Redesigning a nanobody against Steinernema eIF-4F 25 kDa subunit

A surface that mixes oily side chains with acidic ones poses two problems at once: a binder must cover the nonpolar patches, yet give any charged group it buries a partner to replace water. This largely helical site on the eIF-4F 25 kDa subunit of Steinernema is such a surface. No binder here has been made or assayed, so every structure and every effect on binding is a prediction.

Target sequence: MDMPPAFSPIEKRALAEDSFKPEDGEKLNMLGNTFVLWYLENERNREWKDCVKEIGAFESVQGCLAVYLAVKPPSNLAFGYDYMLFKEGVKPMWEDENNRNGGRWRVSIESRKNHSYIRTDSYWHDLMEAFVEGHFADSEDILGIVVNRRSKGDKISVWTRDASNEEATERVGKELKKLLGMPKSDKMAYFAHKMEAGQAEM

Starting nanobody: EVQLVESGGGLVQPGGSLRLSCTASGMSFPFPIMGWYRQAPGNQRELAATILTRLMINYADSVKGRFTISRDKNTVYLQMNSLKPEDTAVYYCHLELYLHRSPPTEYWGQGTQVTVSS

Modelled complex:
Amino acid sequence: MDMPPAFSPIEKRALAEDSFKPEDGEKLNMLGNTFVLWYLENERNREWKDCVKEIGAFESVQGCLAVYLAVKPPSNLAFGYDYMLFKEGVKPMWEDENNRNGGRWRVSIESRKNHSYIRTDSYWHDLMEAFVEGHFADSEDILGIVVNRRSKGDKISVWTRDASNEEATERVGKELKKLLGMPKSDKMAYFAHKMEAGQAEM
Amino acid sequence: EVQLVESGGGLVQPGGSLRLSCTASGMSFPFPIMGWYRQAPGNQRELAATILTRLMINYADSVKGRFTISRDKNTVYLQMNSLKPEDTAVYYCHLELYLHRSPPTEYWGQGTQVTVSS
């Protein structure tokens, strides 16, 4: 299928390919980091780590656009499924050495209001832009972002390196709240991975 | 329905400044490409500036260093400094949307007049 005519040749190729790679001499707008998009499949009787699949990686604005447009928006995921976007070298798991002492700001989207799925998609793309371009003051310590598609209300999270760094954690939370423009019905809280992992061991 | 609401035009002396703004009303959009085109009397419409992200901005050579484009979600701004008479034109807000598995869609504002005259 031909790409829409408004895309440049580089963007047309990125949208058409499962794994975008620039040709020699093509100039890209570099992000400064490589990011990997992962997908969580909600499959019974499999270990959680076996349900996590890599979708694609990118290190440029063009690559990011290609990956973003190649997949359906979070609101079209089946319940129980996730997208997880992490810096290269960081697995989207609490057990990864980069995440072990970290935590996450979690935004809970109220599910009982009409059009809550609009906020899920809007929050995800605004957060993705801010994350990949390093808009947060503590960008080096933000390791990934996650969207959880859930029947009781979607979740969007920012994963940070060090849960004990109270000053940085508070700064990230303030910037996140400002970024998303959350209504009062949406909630935000921080969780250290170690404490949540202990609760999830059943 | 998407509508582009522009503001900020007017009359200014050479060397002065103006700030244009444009909001795309409607539902939230992934990756809006927003920008400003301008058309002086007797001329073709030409690009002034476009933005997708802070890292993907394009300026016409005639405005580089004097104009600054920025975007906050669905609102785009054009800060125009050191204005010259040749900047006199109607400035049009432009939006181009890229959606999953759809052709891109574009929208134009109605235009706002900028006049640089002593």

Numbering runs sequentially along each chain, not by an antibody scheme. At the start, the binder's CDR1 loop lays Pro30 and Phe31 against target Tyr68. In CDR2, Thr53 and Arg54 hydrogen-bond to target Glu133 and His135, while Leu55 and Met56 cover target Val61. In CDR3, Tyr98 rests on target Leu69, and His100 hydrogen-bonds to the nearby target backbone.

1. Ile33Arg is predicted to bind better than the starting nanobody. Neither side chain at this CDR1 position keeps hold of the target, but the pose shifts. Binder Pro30 reaches target His125 and binder Tyr98 meets target Phe20, while binder His100 loses its hydrogen bond to the backbone of target Leu69. The benefit appears to be indirect, and Arg33 is carried forward.

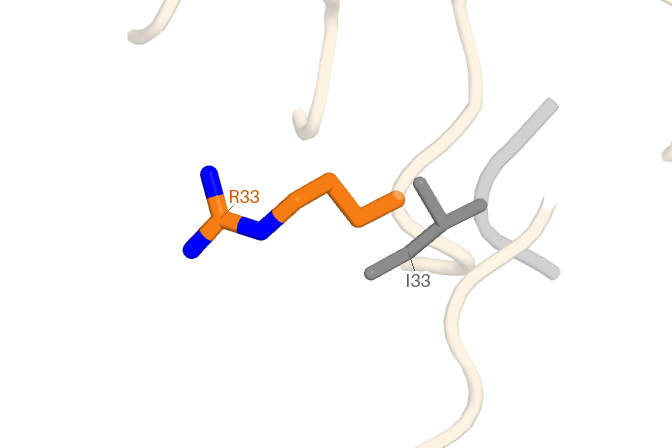
Ile33Arg, with the old side chain in gray and the new in orange; target residues, blue in these close-ups, are too distant to be drawn here. The close-ups each come from a single predicted structure, whose polar contacts are dashed; the description keeps to bonds found in a majority of the models.

2. Tyr98Phe ranks about level with the best design so far. Without its hydroxyl, this CDR3 ring still touches target Phe20 and adds target Leu65 and Leu69, a natural setting for a nonpolar group. Elsewhere, binder Lys73 loses a salt bridge to target Asp126, so gains and losses may cancel. Tyr98 stays.

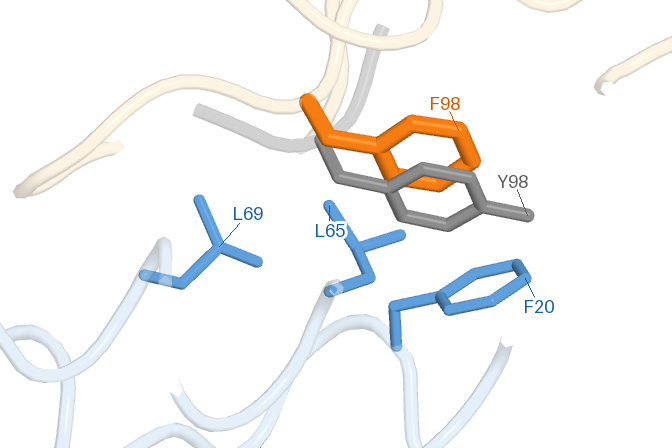
Tyr98Phe with target Phe20, Leu65 and Leu69.

3. With Ser102Tyr, predicted affinity falls sharply. The small CDR3 serine only grazes target Leu15, and the tyrosine variant cannot be placed on the target with confidence. A large ring may not fit at this edge of the interface, though there is no reliable structure to show it.

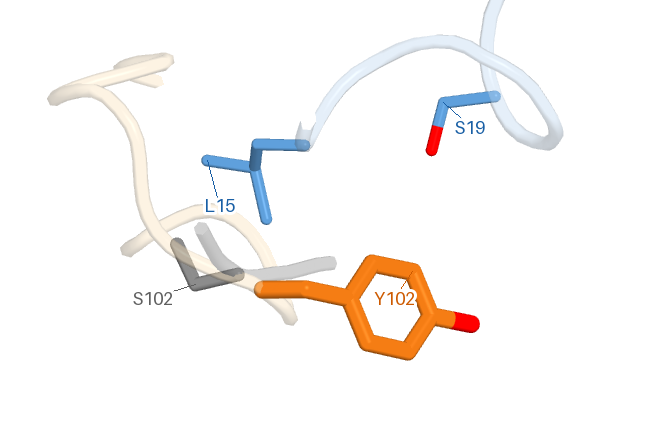
Ser102Tyr with target Leu15 and Ser19.

4. Arg54Leu ranks far worse. The CDR2 arginine lies against target His135, and no dependable pose emerges once it is replaced. Leucine is shorter, branched and uncharged, so it may be a poor substitute for a long polar side chain next to a histidine and the acidic target Glu133.

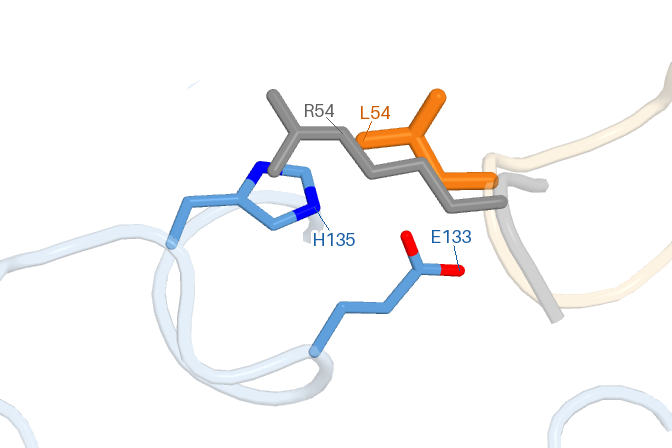
Arg54Leu with target Glu133 and His135.

5. Phe29Tyr + Phe31His + Thr53Tyr + Arg101Tyr is predicted to bind far worse, and its position on the target is uncertain. The swaps span all three loops. Before them, binder Phe29 brushes target His125, Phe31 covers target Leu65, Thr53 hydrogen-bonds to target Glu133, and Arg101 lies along target Glu11. Any of these contacts could suffer, so no single swap can be blamed.

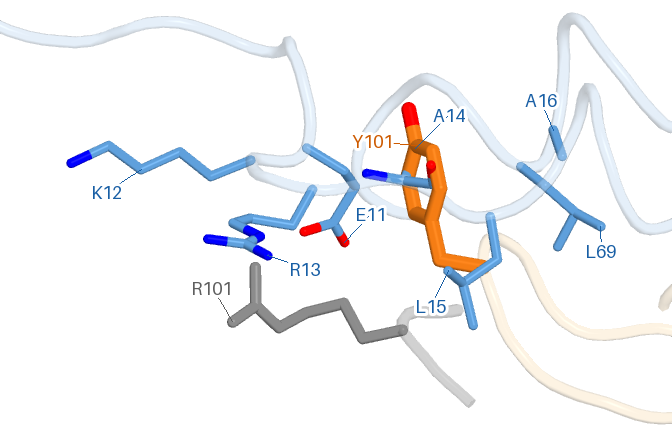
Arg101Tyr, with the variant laid onto the earlier design's pose, beside target Glu11 through Ala16 and Leu69.

6. Predicted affinity is lower with Tyr98Ile. The binder's tyrosine rests on target Phe20, whereas the isoleucine variant has no trustworthy pose. Since phenylalanine is tolerated here, the likely requirement is a flat aromatic ring, whose reach and shape a branched aliphatic group cannot reproduce.

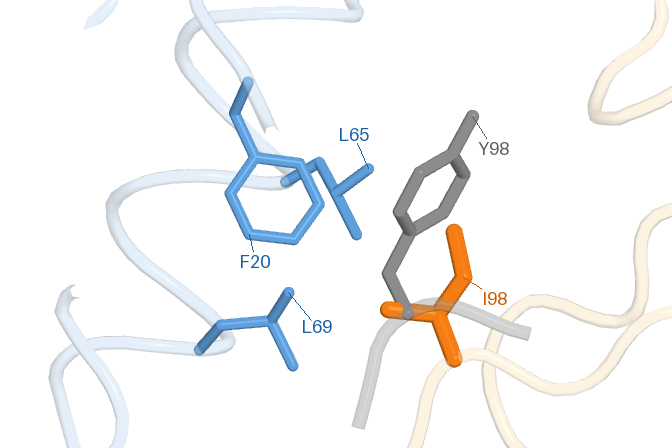
Tyr98Ile with target Phe20, Leu65 and Leu69.

7. Thr53Lys ranks far below the best design so far. The CDR2 threonine both presses against target Glu133 and hydrogen-bonds to it. A lysine might seem a good partner for glutamate, yet the model finds no convincing way to seat this variant. A short hydroxyl-bearing side chain probably fits a geometry that a long charged one overshoots.

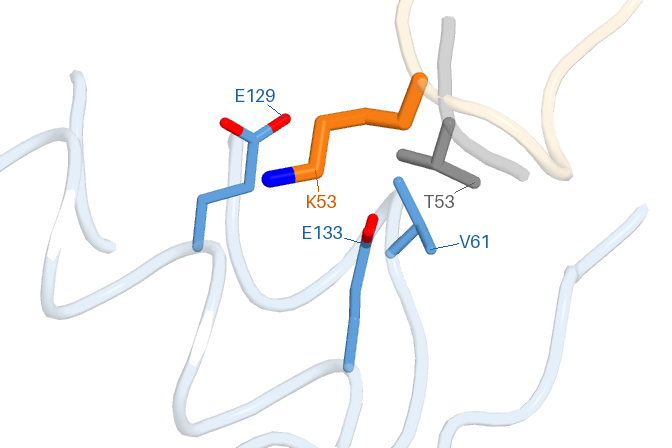
Thr53Lys with target Val61, Glu129 and Glu133.

8. Pro30Gly brings a large rise in predicted affinity. Proline leans on target Tyr68 and His125; glycine instead hydrogen-bonds to Tyr68 through its backbone. Nearby, binder Phe29 gains target Pro73 and binder Pro32 gains target His125, and the backbone of binder Arg54 bonds to target Glu129, although binder His100 gives up its hold on Tyr68. Removing the proline ring frees a backbone NH and loosens CDR1, which plausibly lets the loop settle against the target. Gly30 joins Arg33 in the best design so far.

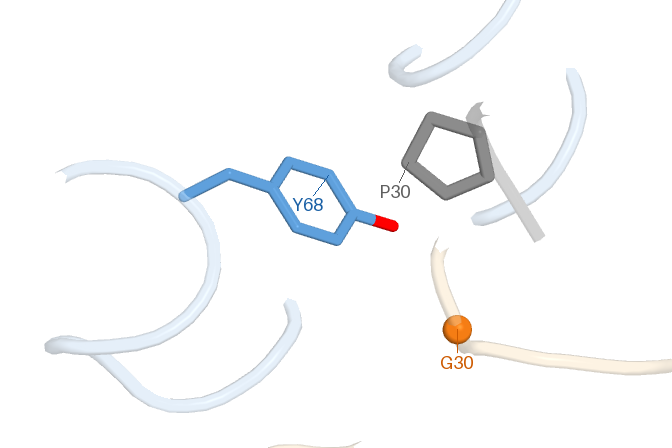
Pro30Gly beside target Tyr68, with the old binder laid onto the new pose.

9. Met56Ala leaves predicted affinity essentially unchanged. The CDR2 methionine spreads over target Phe20, Asn29 and Val61, while alanine keeps only Val61. The longer side chain seems to add little, perhaps because immobilizing it costs about as much as its contacts return. Met56 remains in the best design so far.

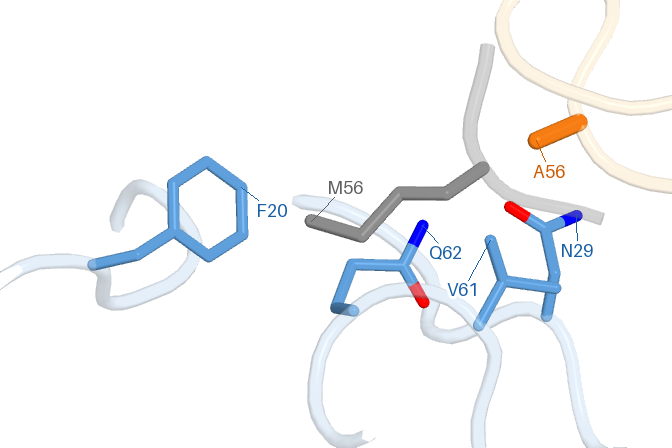
Met56Ala with target Phe20, Asn29, Val61 and Gln62.

10. Pro32Glu + Thr53Phe + Leu55Met + Asn58Gly ranks far worse. Binder Phe53 adds packing on target Val61 and Val132 but cannot make threonine's hydrogen bond to target Glu133. Glu32 loses proline's contact with target His125, Met55 keeps leucine's partners and adds target Leu31, and position 58 stays clear of the target. The pose shifts, separating binder Phe29 from target Pro73. The extra nonpolar contact does not rescue the design, though the loss cannot be pinned on one swap.

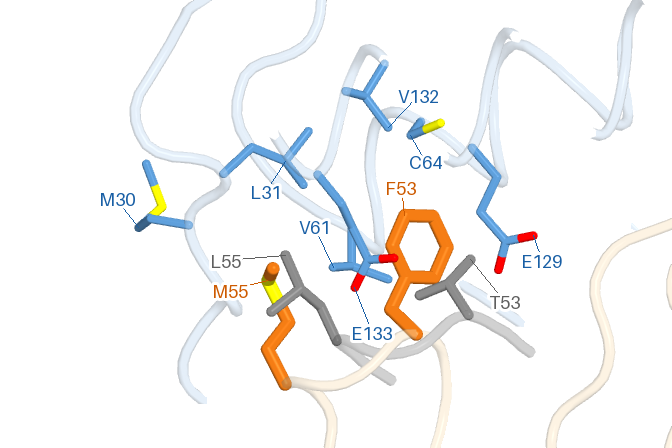
Leu55Met and Thr53Phe with target residues including Leu31, Val61, Glu129, Val132 and Glu133.

11. Ser102Gly is predicted to bind worse. Neither residue makes a lasting contact with the target, but backbone hydrogen bonds disappear elsewhere, between binder His100 and target Leu69 and between binder Arg54 and target Glu129. Added flexibility may unsettle this version of CDR3, although the local contacts offer no direct explanation. Ser102 stays.

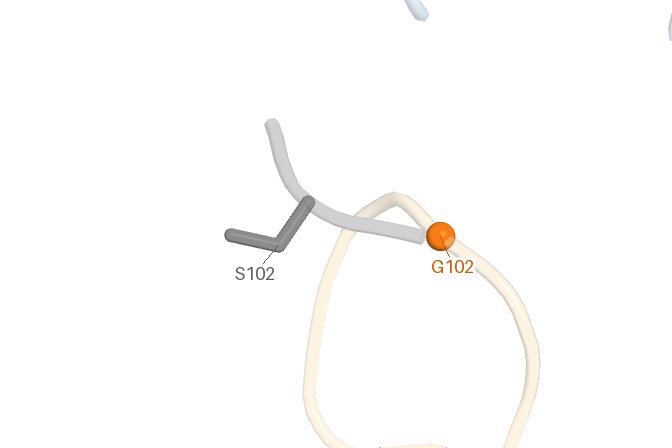
Ser102Gly, with no target residue near enough to be drawn.

12. With Leu55Phe, predicted affinity is much lower and the pose is unresolved. The CDR2 leucine sits between target Val61 and Glu133 while its backbone hydrogen-bonds to target Asn29. Both side chains are hydrophobic, so the likely trouble is shape: a broad, rigid ring may not fit the space that leucine fills.

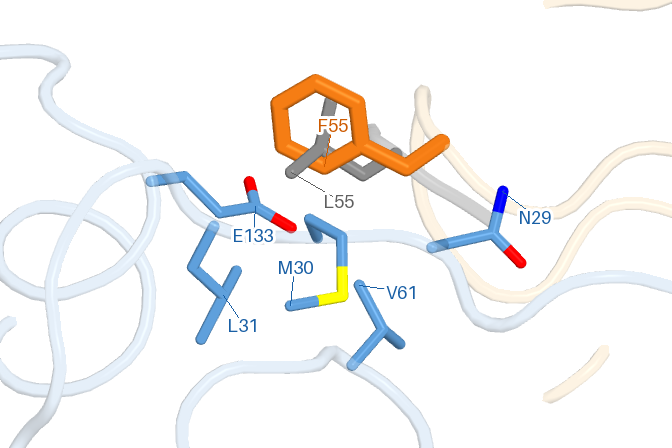
Leu55Phe with target Asn29, Met30, Leu31, Val61 and Glu133.

13. Ser28Gln makes no appreciable difference to the ranking. The CDR1 serine has only a glancing contact with target Ile118, and glutamine forms no persistent one. The position probably faces mostly solvent, where either polar residue is comfortable. The swap is not kept.

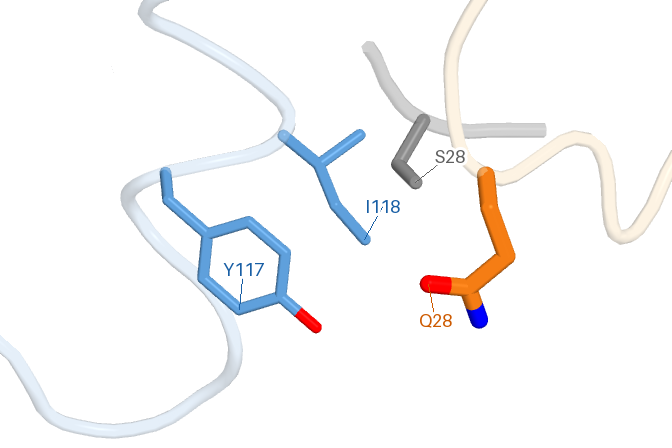
Ser28Gln with target Tyr117 and Ile118.

14. Ser28Arg + Phe31Tyr + Arg33Met + Arg54Lys is predicted to bind far worse, with no credible arrangement of the complex. Binder Ser28 and Arg33 merely skim the target beforehand, but Phe31 nestles among target Leu65, Tyr68 and His125, and Arg54 lies on target His135 while its backbone bonds to target Glu129 and Glu133. Even conservative swaps could disturb such well-engaged residues, but their separate effects are unknown.

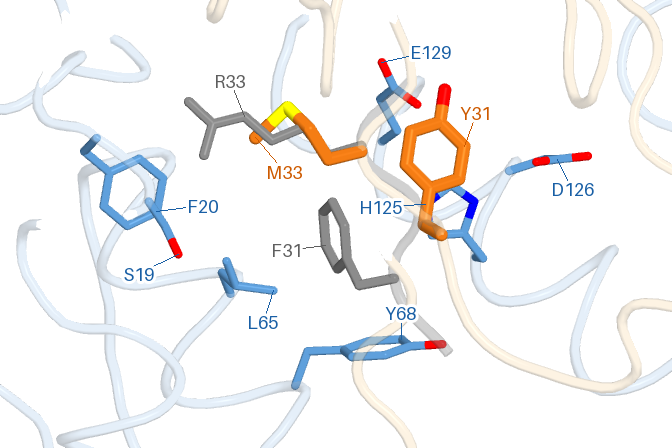
Phe31Tyr and Arg33Met, with the variant laid onto the earlier design's pose, near target residues including Phe20, Leu65, Tyr68 and His125.

15. Predicted affinity falls steeply with Met27Leu + Phe29Ala + Leu55Thr + Tyr98Glu, and the model cannot settle on a pose. Binder Met27 is peripheral, but the other swaps strip nonpolar surface from Phe29 (on target Pro73 and Asp121), Leu55 (on target Val61) and Tyr98 (on target Ser19 and Leu69). Lost packing is a plausible cause, as is placing a charge beside a leucine, but the group does not distinguish them.

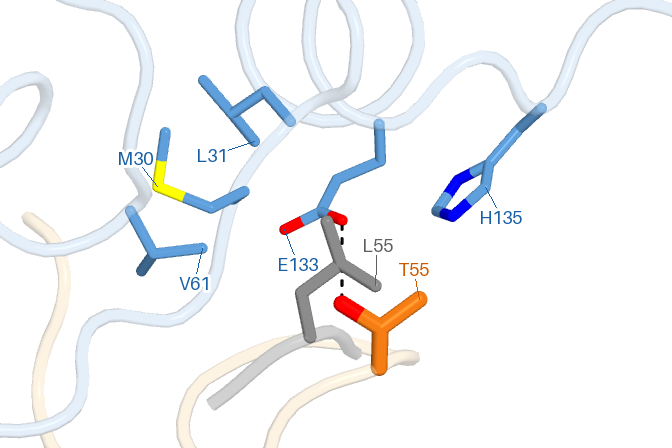
Leu55Thr with target Met30, Leu31, Val61, Glu133 and His135.

16. Leu55Met ranks about the same as the best design so far. Methionine preserves the backbone hydrogen bond to target Asn29 and the packing on target Val61 and Glu133, and also reaches target Leu31. The pose shifts, costing the backbone bonds from binder Gly30 to target Tyr68 and from binder Arg54 to Glu133. A flexible aliphatic chain seems able to adapt where phenylalanine cannot, but with no net gain, Leu55 stays.

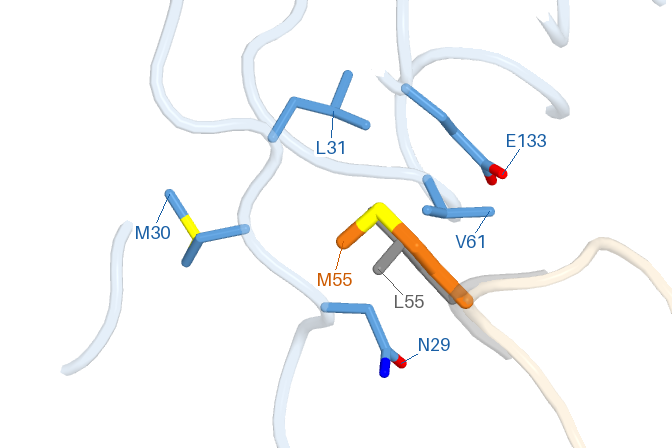
Leu55Met with target Asn29, Met30, Leu31, Val61 and Glu133.

17. Predicted affinity rises with Met56Ala + Glu96Val + Arg101Gly + Ser102Gly. Binder Ala56 lets go of target Phe20 but keeps Asn29 and Val61. In CDR3, position 96 stays off the target, and the glycines only brush target Leu69 and Asp18. Elsewhere, binder Phe29, Leu52 and Thr53 gain packing on target His125, Leu65 and Val61 respectively, while Gly30's bond to target Tyr68 and Arg54's to target Glu129 lapse. Alone, Met56Ala is neutral and Ser102Gly ranks worse, so the gain presumably comes from the other swaps or from the combination. All four are carried forward.

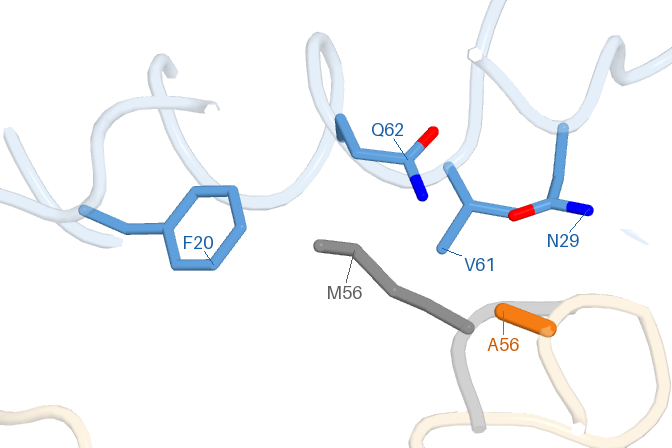
Met56Ala with target Phe20, Asn29, Val61 and Gln62.

18. Gly30Ser is predicted to bind far worse. Glycine lightly touches target His125 and serine lightly touches target Tyr68, too small a difference to explain the result. However, neighboring binder Phe29 leaves target Pro73 and picks up target Ser122. With both proline and serine ranking far below glycine, CDR1 may need a backbone shape or a close approach that only glycine allows easily. Gly30 is retained.

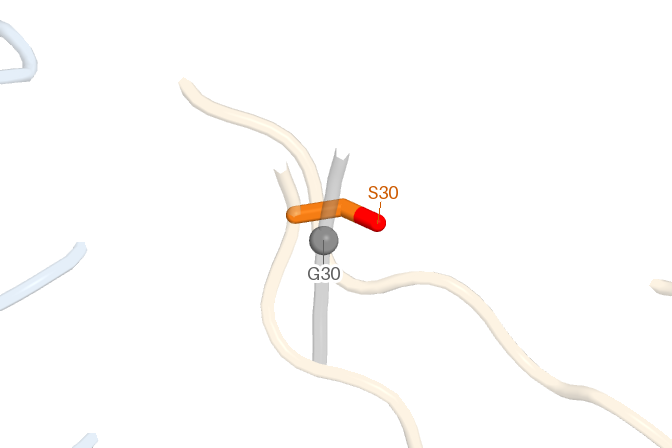
Gly30Ser, with no target residue close enough to appear.

The best design overall is design 17, which carries Pro30Gly + Ile33Arg + Met56Ala + Glu96Val + Arg101Gly + Ser102Gly. It ranks far better than the starting nanobody, and its interface is predicted with confidence.

Final nanobody: EVQLVESGGGLVQPGGSLRLSCTASGMSFGFPRMGWYRQAPGNQRELAATILTRLAINYADSVKGRFTISRDKNTVYLQMNSLKPEDTAVYYCHLVLYLHGGPPTEYWGQGTQVTVSS

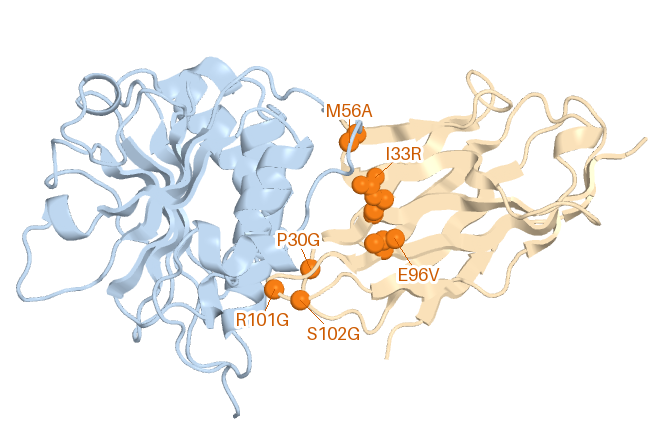
The whole final complex, with the target in pale blue, the binder in pale orange and the side chains that differ from the start as orange spheres.

For this target, the predictions favor aromatic packing on the helices, supported by well-placed hydrogen bonds. In the binder's CDR1, they favor glycine at 30 and arginine at 33, both apparently acting indirectly. Phe29 covers target Pro73, Asp121 and His125, and Phe31 covers target Leu65, Tyr68 and His125, although neither ring is varied on its own.

In CDR2, they favor a small hydrogen-bonding threonine at 53 against target Glu133, arginine at 54 against target His135, and leucine or methionine at 55, whose backbone bonds to target Asn29. Alanine suffices at 56. In CDR3, position 98 calls for an aromatic ring against target Phe20 and Leu69. Binder His100 hydrogen-bonds to target Tyr68 and the Val71 backbone, and framework Lys73 pairs with target Asp126, though no swap probes either.

The predictions argue against proline or serine at binder position 30, lysine at 53, leucine at 54, phenylalanine at 55, isoleucine at 98 and tyrosine at 102. Glycine at 102 is favored only as part of its group of swaps. Throughout, the designs with higher predicted affinity keep the main packing side chains and alter the loop residues around them.